Mutations in an antibody Fv modeled against an IraD/Gp25-like protein

A glutamate, set just after two prolines near the start of a helix, marked the site examined here. The target was an IraD/Gp25-like domain-containing protein from Enterocloster, possibly a single domain of it.

Target sequence: MDGQDYVLTIKGSPHAEKIRRSLTTLFDTRESSQPGDRDFGLSWQCLDEPPEVAESMMAMEIIRKVERYEPEAEVEDITYEYTDGKMVPHILITGKEGQNE

Starting Fv, heavy and light chains: VH: EVQLQESGPSLVKPSQTLSLTCSVTGDSITSNSWSWIRKFPGNKLEYMGYIHKEGKTSYHPSLKSRISITRDTSKNQYYLQLNSVTTEDTATYYCARHNYDYWGQGTSVTVSS VL: DIVLTQSPATLSVTPGDSVSLSCRASQSTGLVLHWYQQKSHESPRLLIKYAKLKASGIPSRFSGSGSGTDFTLSINSVETEDFGMYFCQQSTEFPLTFGGGTKLEIK

Folding the sequences together gives this model.
Amino acid sequence: MDGQDYVLTIKGSPHAEKIRRSLTTLFDTRESSQPGDRDFGLSWQCLDEPPEVAESMMAMEIIRKVERYEPEAEVEDITYEYTDGKMVPHILITGKEGQNE
Amino acid sequence: EVQLQESGPSLVKPSQTLSLTCSVTGDSITSNSWSWIRKFPGNKLEYMGYIHKEGKTSYHPSLKSRISITRDTSKNQYYLQLNSVTTEDTATYYCARHNYDYWGQGTSVTVSS
Amino acid sequence: DIVLTQSPATLSVTPGDSVSLSCRASQSTGLVLHWYQQKSHESPRLLIKYAKLKASGIPSRFSGSGSGTDFTLSINSVETEDFGMYFCQQSTEFPLTFGGGTKLEIK
């Protein structure tokens, strides 16, 4: 049973619940589906590519969209799980608070 | 901790086949994708190809006619085969996890008569 | 193929200096550019992935920036252990390619 398109882990932030809600909305939304902001969401265009390109495309999209739409969060790592041929990114997020420099 | 170790001959004659083994510990080779990279004299790095966790391979176009990457999941090893070598194939050969966070120590291979 | 051009080829510095290493791509890589350190007789070590994400265990003095075709690796207050070769590498399109490297050496 495929239940997840991604796995989101958030650590090191007192605002983890807010960040999780914000990023869940961002990642669950398809790009161009929001009339007021057509860049919001993920395109998932990488799914049409061979695995060696798809991972790079997904990482680039996730990093850029988190930077644009959730400035309190930072992508710390992205790894990939393949279940039944489906690419499932595992996205590790940290908060930017408490860290200067 | 993930560790990779290359093994194979240090000297191969021209026109022969170079065969190398990468032994992986601390990770299952079916949980990731695995690459071969080589470093020529003069510090030039060249990506050679990889084998995906599901078994599909991808090769550098310049090597596609003579390269093969395979694996043995029961031994947790993957392999490089490079046919019809020339002195231009003299290099240090590395195995690496696909995202390149872990590399083997490298094995020096000289192609010489 | 995407050609990565690193400059300078050699950078001679005194420990404590801060430095910037350049990597320029022949066409856009977006953010999919990675940085490696390789010391003599060692394998490459991943420093920075996706232009700016530090790999595990990398000291805070290392940072990366840039997007598209122009990328920079910065080292604040170089330490003696930092001398060696630095390579950039792109994964935006196949074949994956590396830059020619920058040698960081003691003045």

All structures and effects on binding came from computation, with nothing measured experimentally. Numbering ran sequentially along each chain, and residues without a heavy or light label belong to the target. Each step mutated the baseline, the best design up to that point. The first baseline had no reliable placement on the target.

In step 1, the modeled complex suggested that light K52R (CDR-L2) with light S91D (CDR-L3) loosened binding. One mutation kept a positive charge and the other added a negative one. Neither design docked reliably, so contacts could not explain the loss.

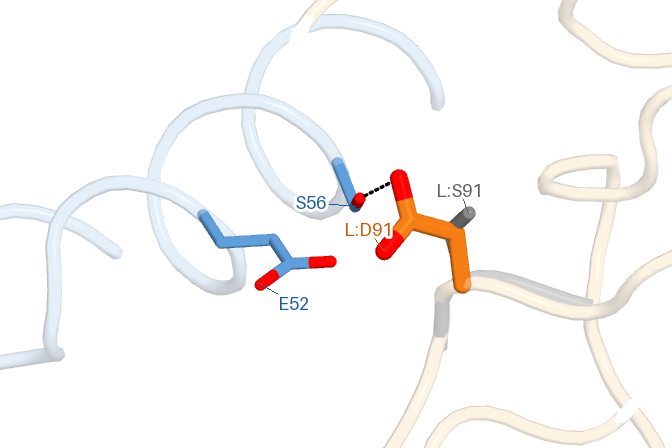
Light S91D with target E52 and S56, showing the old side chain in gray, the new one in orange and target residues in blue. Dashes in these pictures mark polar contacts in a single prediction; some don't hold up in repeat predictions, and the text doesn't count them.

In step 2, the variant with heavy K56Y and light L31F, Y50R and K52P showed poorer predicted binding. It added aromatics to CDR-H2 and CDR-L1 and removed one from CDR-L2, but its placement remained uncertain.

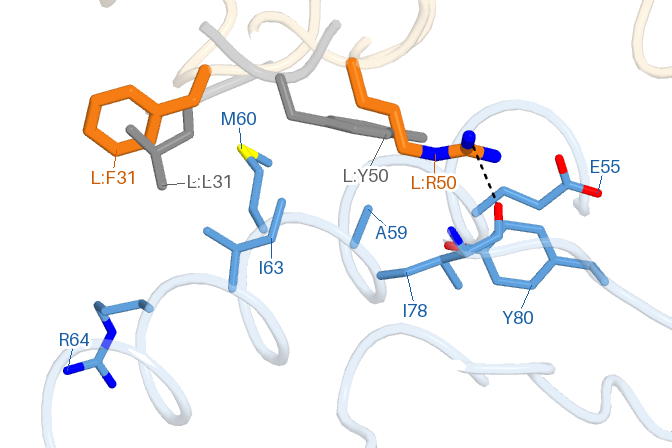
Light Y50R and L31F with target E55, A59, M60, I63 and R64.

In step 3, an Fv given heavy Y50R and H98R and light Y50L and K52F was expected to bind less strongly. Arginines can pair with acidic surfaces, but this set, which also removed both tyrosines at position 50, yielded no dependable complex to interpret.

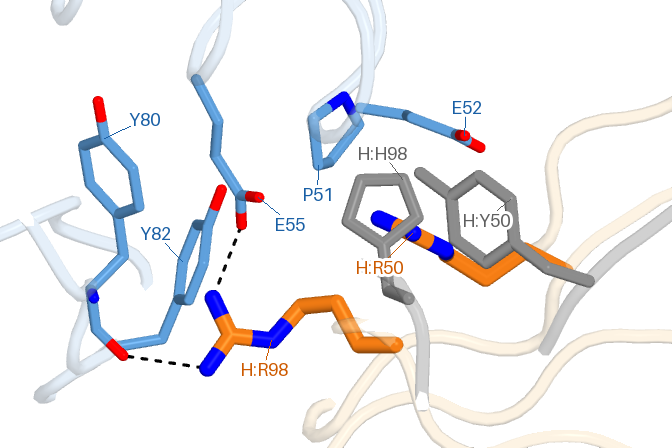
Heavy H98R and Y50R with target P51, E52, E55, Y80 and Y82.

In step 4, the binder bearing light L31I, K49L, L53F and T92S was predicted to engage the target less tightly. Replacing a framework lysine and enlarging a CDR-L2 leucine, among these changes, left the docking unresolved. The starting design remained the baseline.

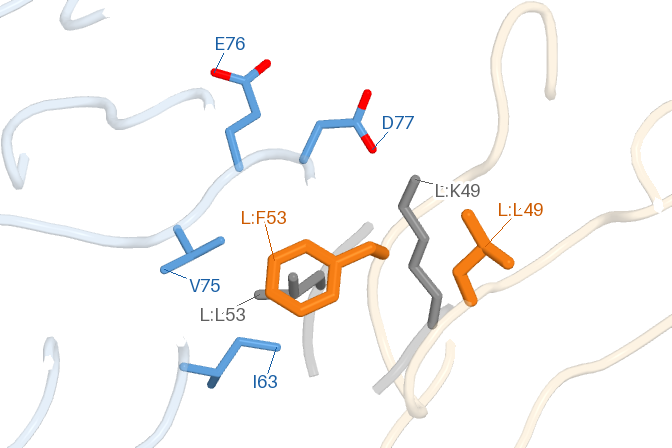
Light L53F and K49L with target I63, V75, E76 and D77.

In step 5, computed binding strength for heavy N99G with light L53I seemed higher, and both were kept. The Fv now had a defined placement, with light I53 grazing helical I63 and strand residues V75, E76 and D77. Heavy G99 made no persistent contact, though glycine may have let CDR-H3 fit more easily.

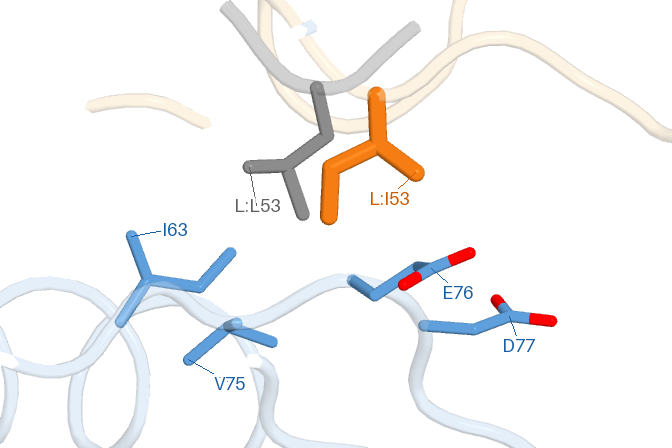
Light L53I with target I63, V75, E76 and D77.

In step 6, the modeled interaction of the variant with heavy K53L, H98V and Y100L and light T92F gained strength, making it the baseline. Heavy H98 had hydrogen-bonded to E52 and E55, whereas valine lay against P51 and E52. Heavy L100 gave up the tyrosine's hydrogen bond to E52, which gained one from the heavy G99 backbone. Heavy L53 lost the lysine's bond to the Y82 backbone but rested on Y82 and G85. Light F92 reached M60, where threonine had only brushed V53.

Heavy S33 and Y50 also settled on P51 and P50, respectively, while light K52 lost a salt bridge to E67. Together, the mutations appeared to trade polar bonds profitably for nonpolar fit.

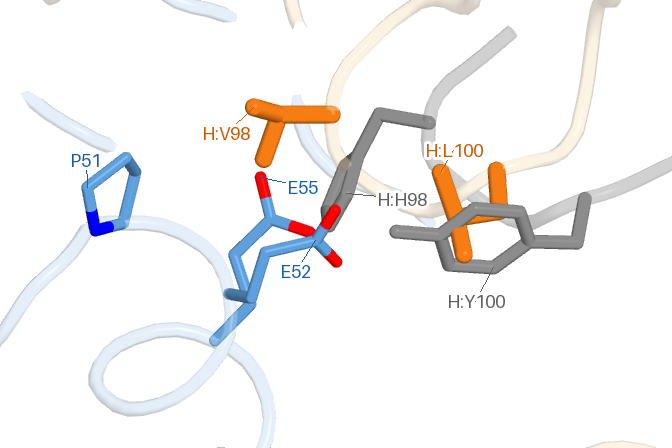
Heavy H98V and Y100L with target P51, E52 and E55.

In step 7, modeling suggested that heavy E54D with light L31M and L96D loosened binding greatly, and the defined placement vanished. Heavy E54 had only skimmed G85, while light L31 had covered M60 and I63. Light L96 had lain against E52, so repulsion from an aspartate there was a plausible, though unisolated, cause.

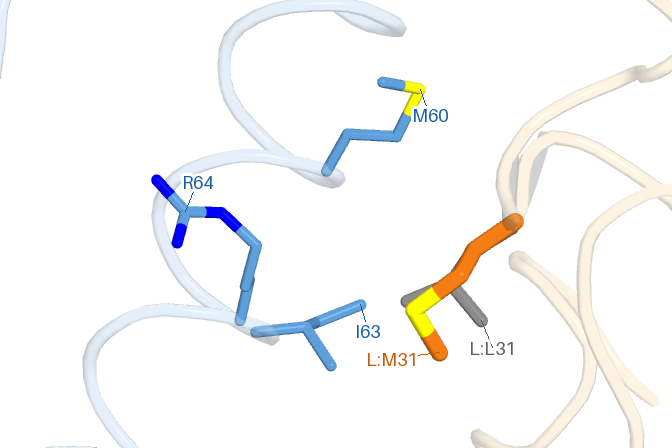
Light L31M with target M60, I63 and R64.

In step 8, the heavy Y50E, L53Y and G99S variant showed poorer predicted binding. Heavy E50 exchanged ring packing on P50 and P51 for a negative charge near E52. The backbone bond from heavy 99 to E52 disappeared, as did hydrogen bonds from heavy Y47 to E52 and light S91 to S56. These losses apparently outweighed a new bond from heavy Y53 to the G85 backbone and the restored salt bridge between light K52 and E67.

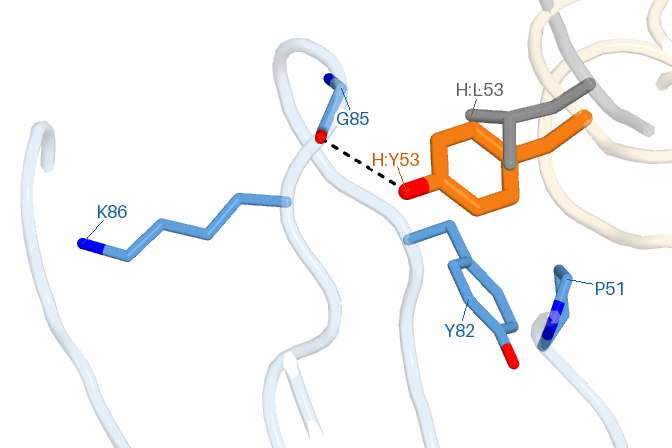
Heavy L53Y with target P51, Y82, G85 and K86.

In step 9, an Fv given light V32I and L33I was expected to bind more strongly, and both CDR-L1 mutations were retained. Light 32 lay against S56 and M60 before and after, and light 33 had no lasting contact. The unchanged contacts left the gain unexplained, although isoleucine's extra carbon may have fitted the methionine more snugly.

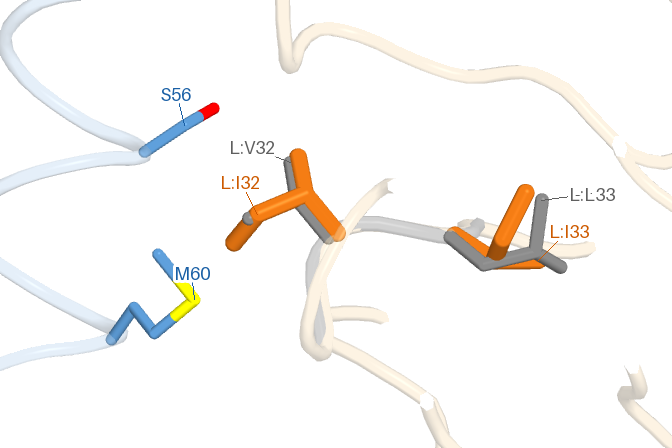
Light V32I and L33I with target S56 and M60.

In step 10, the binder bearing light L31I, A55E and L96V was predicted to engage the target more tightly and became the baseline. Light I31 still covered M60 and I63, and light V96 still met E52. Heavy L100 and light S91 closed on E52, and light F94 on P50. This closer fit seemingly offset placing light E55 near the like-charged D77 and losing a backbone bond from light S91 to S56. Light L31I had also appeared in step 4, so that loss had not ruled it out.

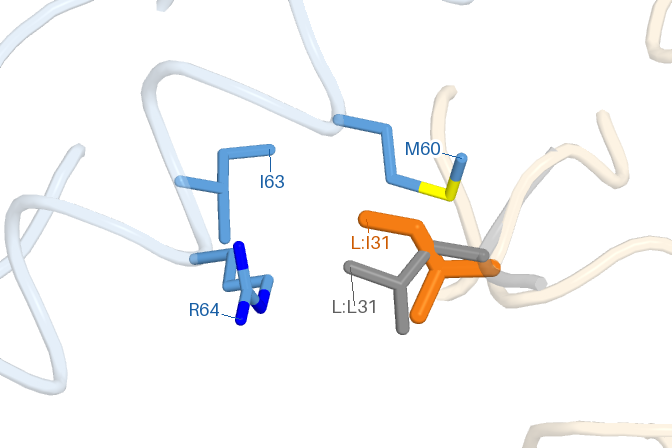
Light L31I with target M60, I63 and R64.

In step 11, computed binding strength for heavy S35R with light F92Y and F94Y seemed far lower. Heavy R35 formed a salt bridge with E52, which serine had hardly reached, but heavy V98, G99 and L100 all lost their hold on that glutamate. The long arginine probably crowded out CDR-H3. The new hydroxyls could also have contributed, as light 92 shifted from M57 to M60 while light 94 stayed on P50.

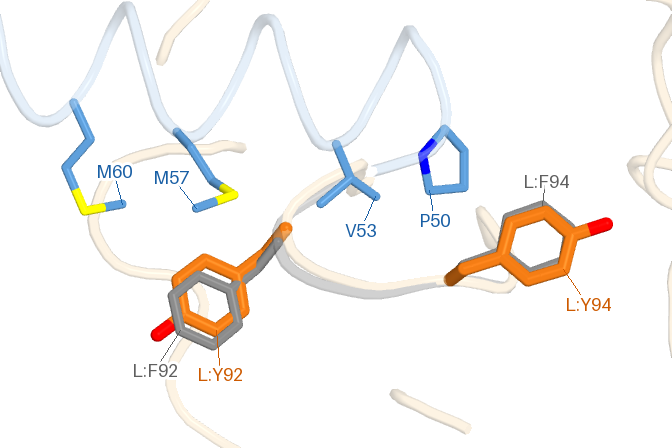
Light F92Y and F94Y with target P50, V53, M57 and M60.

In step 12, the modeled interaction of the variant with heavy N32H and K56G and light G30E gained strength, and all were carried forward. Light G30 had scarcely touched M60, whereas glutamate lay along it and formed a salt bridge with R64. That pairing was the likeliest contributor, though it was not tested alone. Heavy H32 kept the asparagine's contact with Y82, and heavy 56 stayed clear of the target.

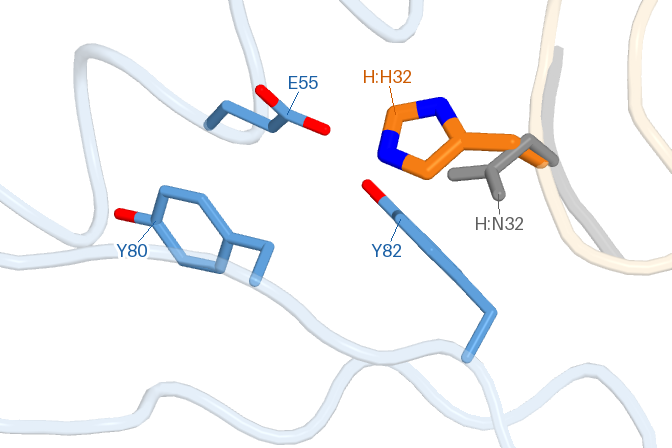
Heavy N32H with target E55, Y80 and Y82.

In step 13, modeling suggested that heavy L53K with light S91H loosened binding sharply, leaving no reliable complex. Heavy L53 had rested on Y82 and G85, but lysine there had allowed docking in step 5. Suspicion therefore fell more on light 91, where a histidine ring may not have fitted the space in which serine touched E52 and hydrogen-bonded to S56.

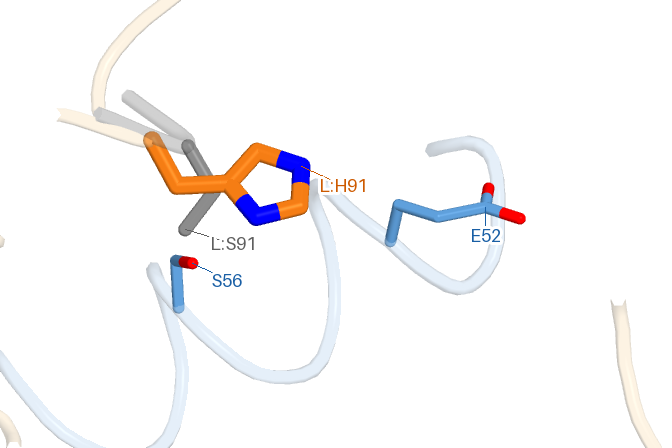
Light S91H with target E52 and S56.

In step 14, the variant with heavy V98I and light Y50E showed much poorer predicted binding and no dependable placement. Light Y50 had spread across S56, A59 and I63, a largely nonpolar helical face probably ill suited to a carboxylate. The larger isoleucine may also have crowded P51 and E52.

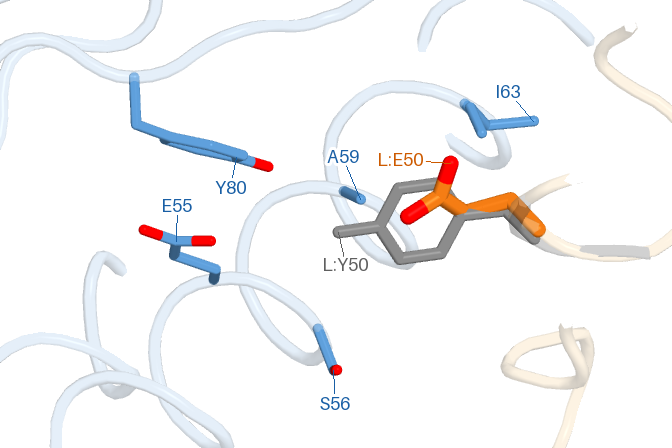
Light Y50E with target E55, S56, A59, I63 and Y80.

In step 15, an Fv given heavy V98S and light I53L was expected to bind less strongly. Heavy S98 only grazed P51, E52 and E55, losing the valine's close fit. Light L53 left I63 for V75 and E76. Either loss of nonpolar contact could have been responsible.

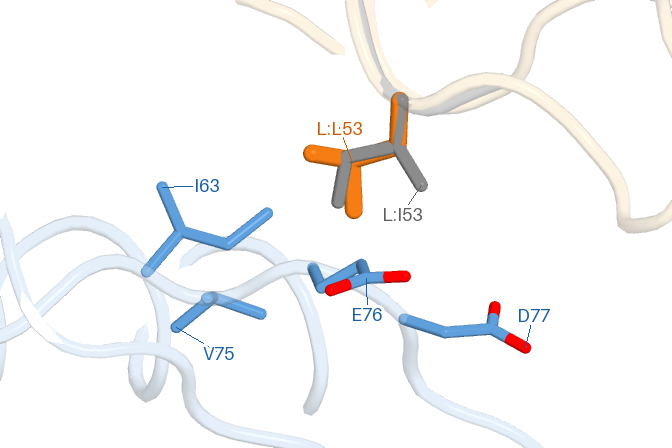
Light I53L with target I63, V75, E76 and D77.

The best design was that of step 12, with a confidently modeled interface and far better predicted binding than the start.

Its sequence: VH: EVQLQESGPSLVKPSQTLSLTCSVTGDSITSHSWSWIRKFPGNKLEYMGYIHLEGGTSYHPSLKSRISITRDTSKNQYYLQLNSVTTEDTATYYCARVGLDYWGQGTSVTVSS VL: DIVLTQSPATLSVTPGDSVSLSCRASQSTEIIIHWYQQKSHESPRLLIKYAKIKESGIPSRFSGSGSGTDFTLSINSVETEDFGMYFCQQSFEFPVTFGGGTKLEIK

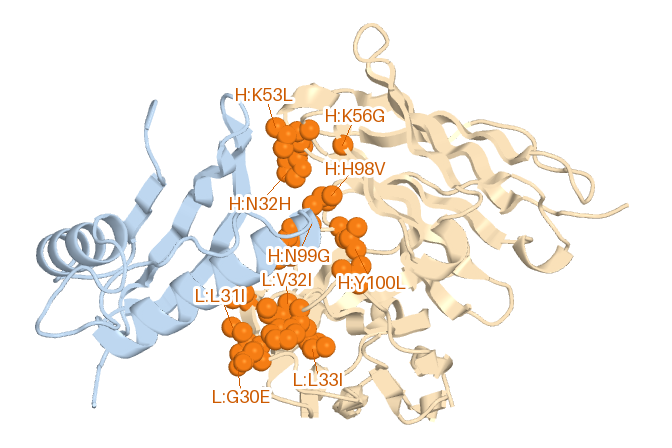
The whole final complex, with the target pale blue, the binder pale orange and side chains differing from the start as orange spheres.

Overall, the predictions favored enclosing E52 with compact, uncharged residues: heavy V98 and L100 and light S91 and V96, with hydrogen bonds from heavy Y47 and the heavy G99 backbone. Aromatics at heavy 50 and 52 and light 94 suited P50 and P51, while heavy H32 and L53 covered Y82. The helical face from S56 to I63 favored isoleucines at light 31, 32 and 53 and rings at light 50 and 92. Complementary charges suited the edges, where light E30 paired with R64 and framework light K49 with D77.

The predictions disfavored variants that brought charge of either sign or extra bulk around E52, shrank heavy V98 to serine, or replaced either tyrosine at position 50. Because mutations were always made in groups, these preferences remained inferences about individual positions.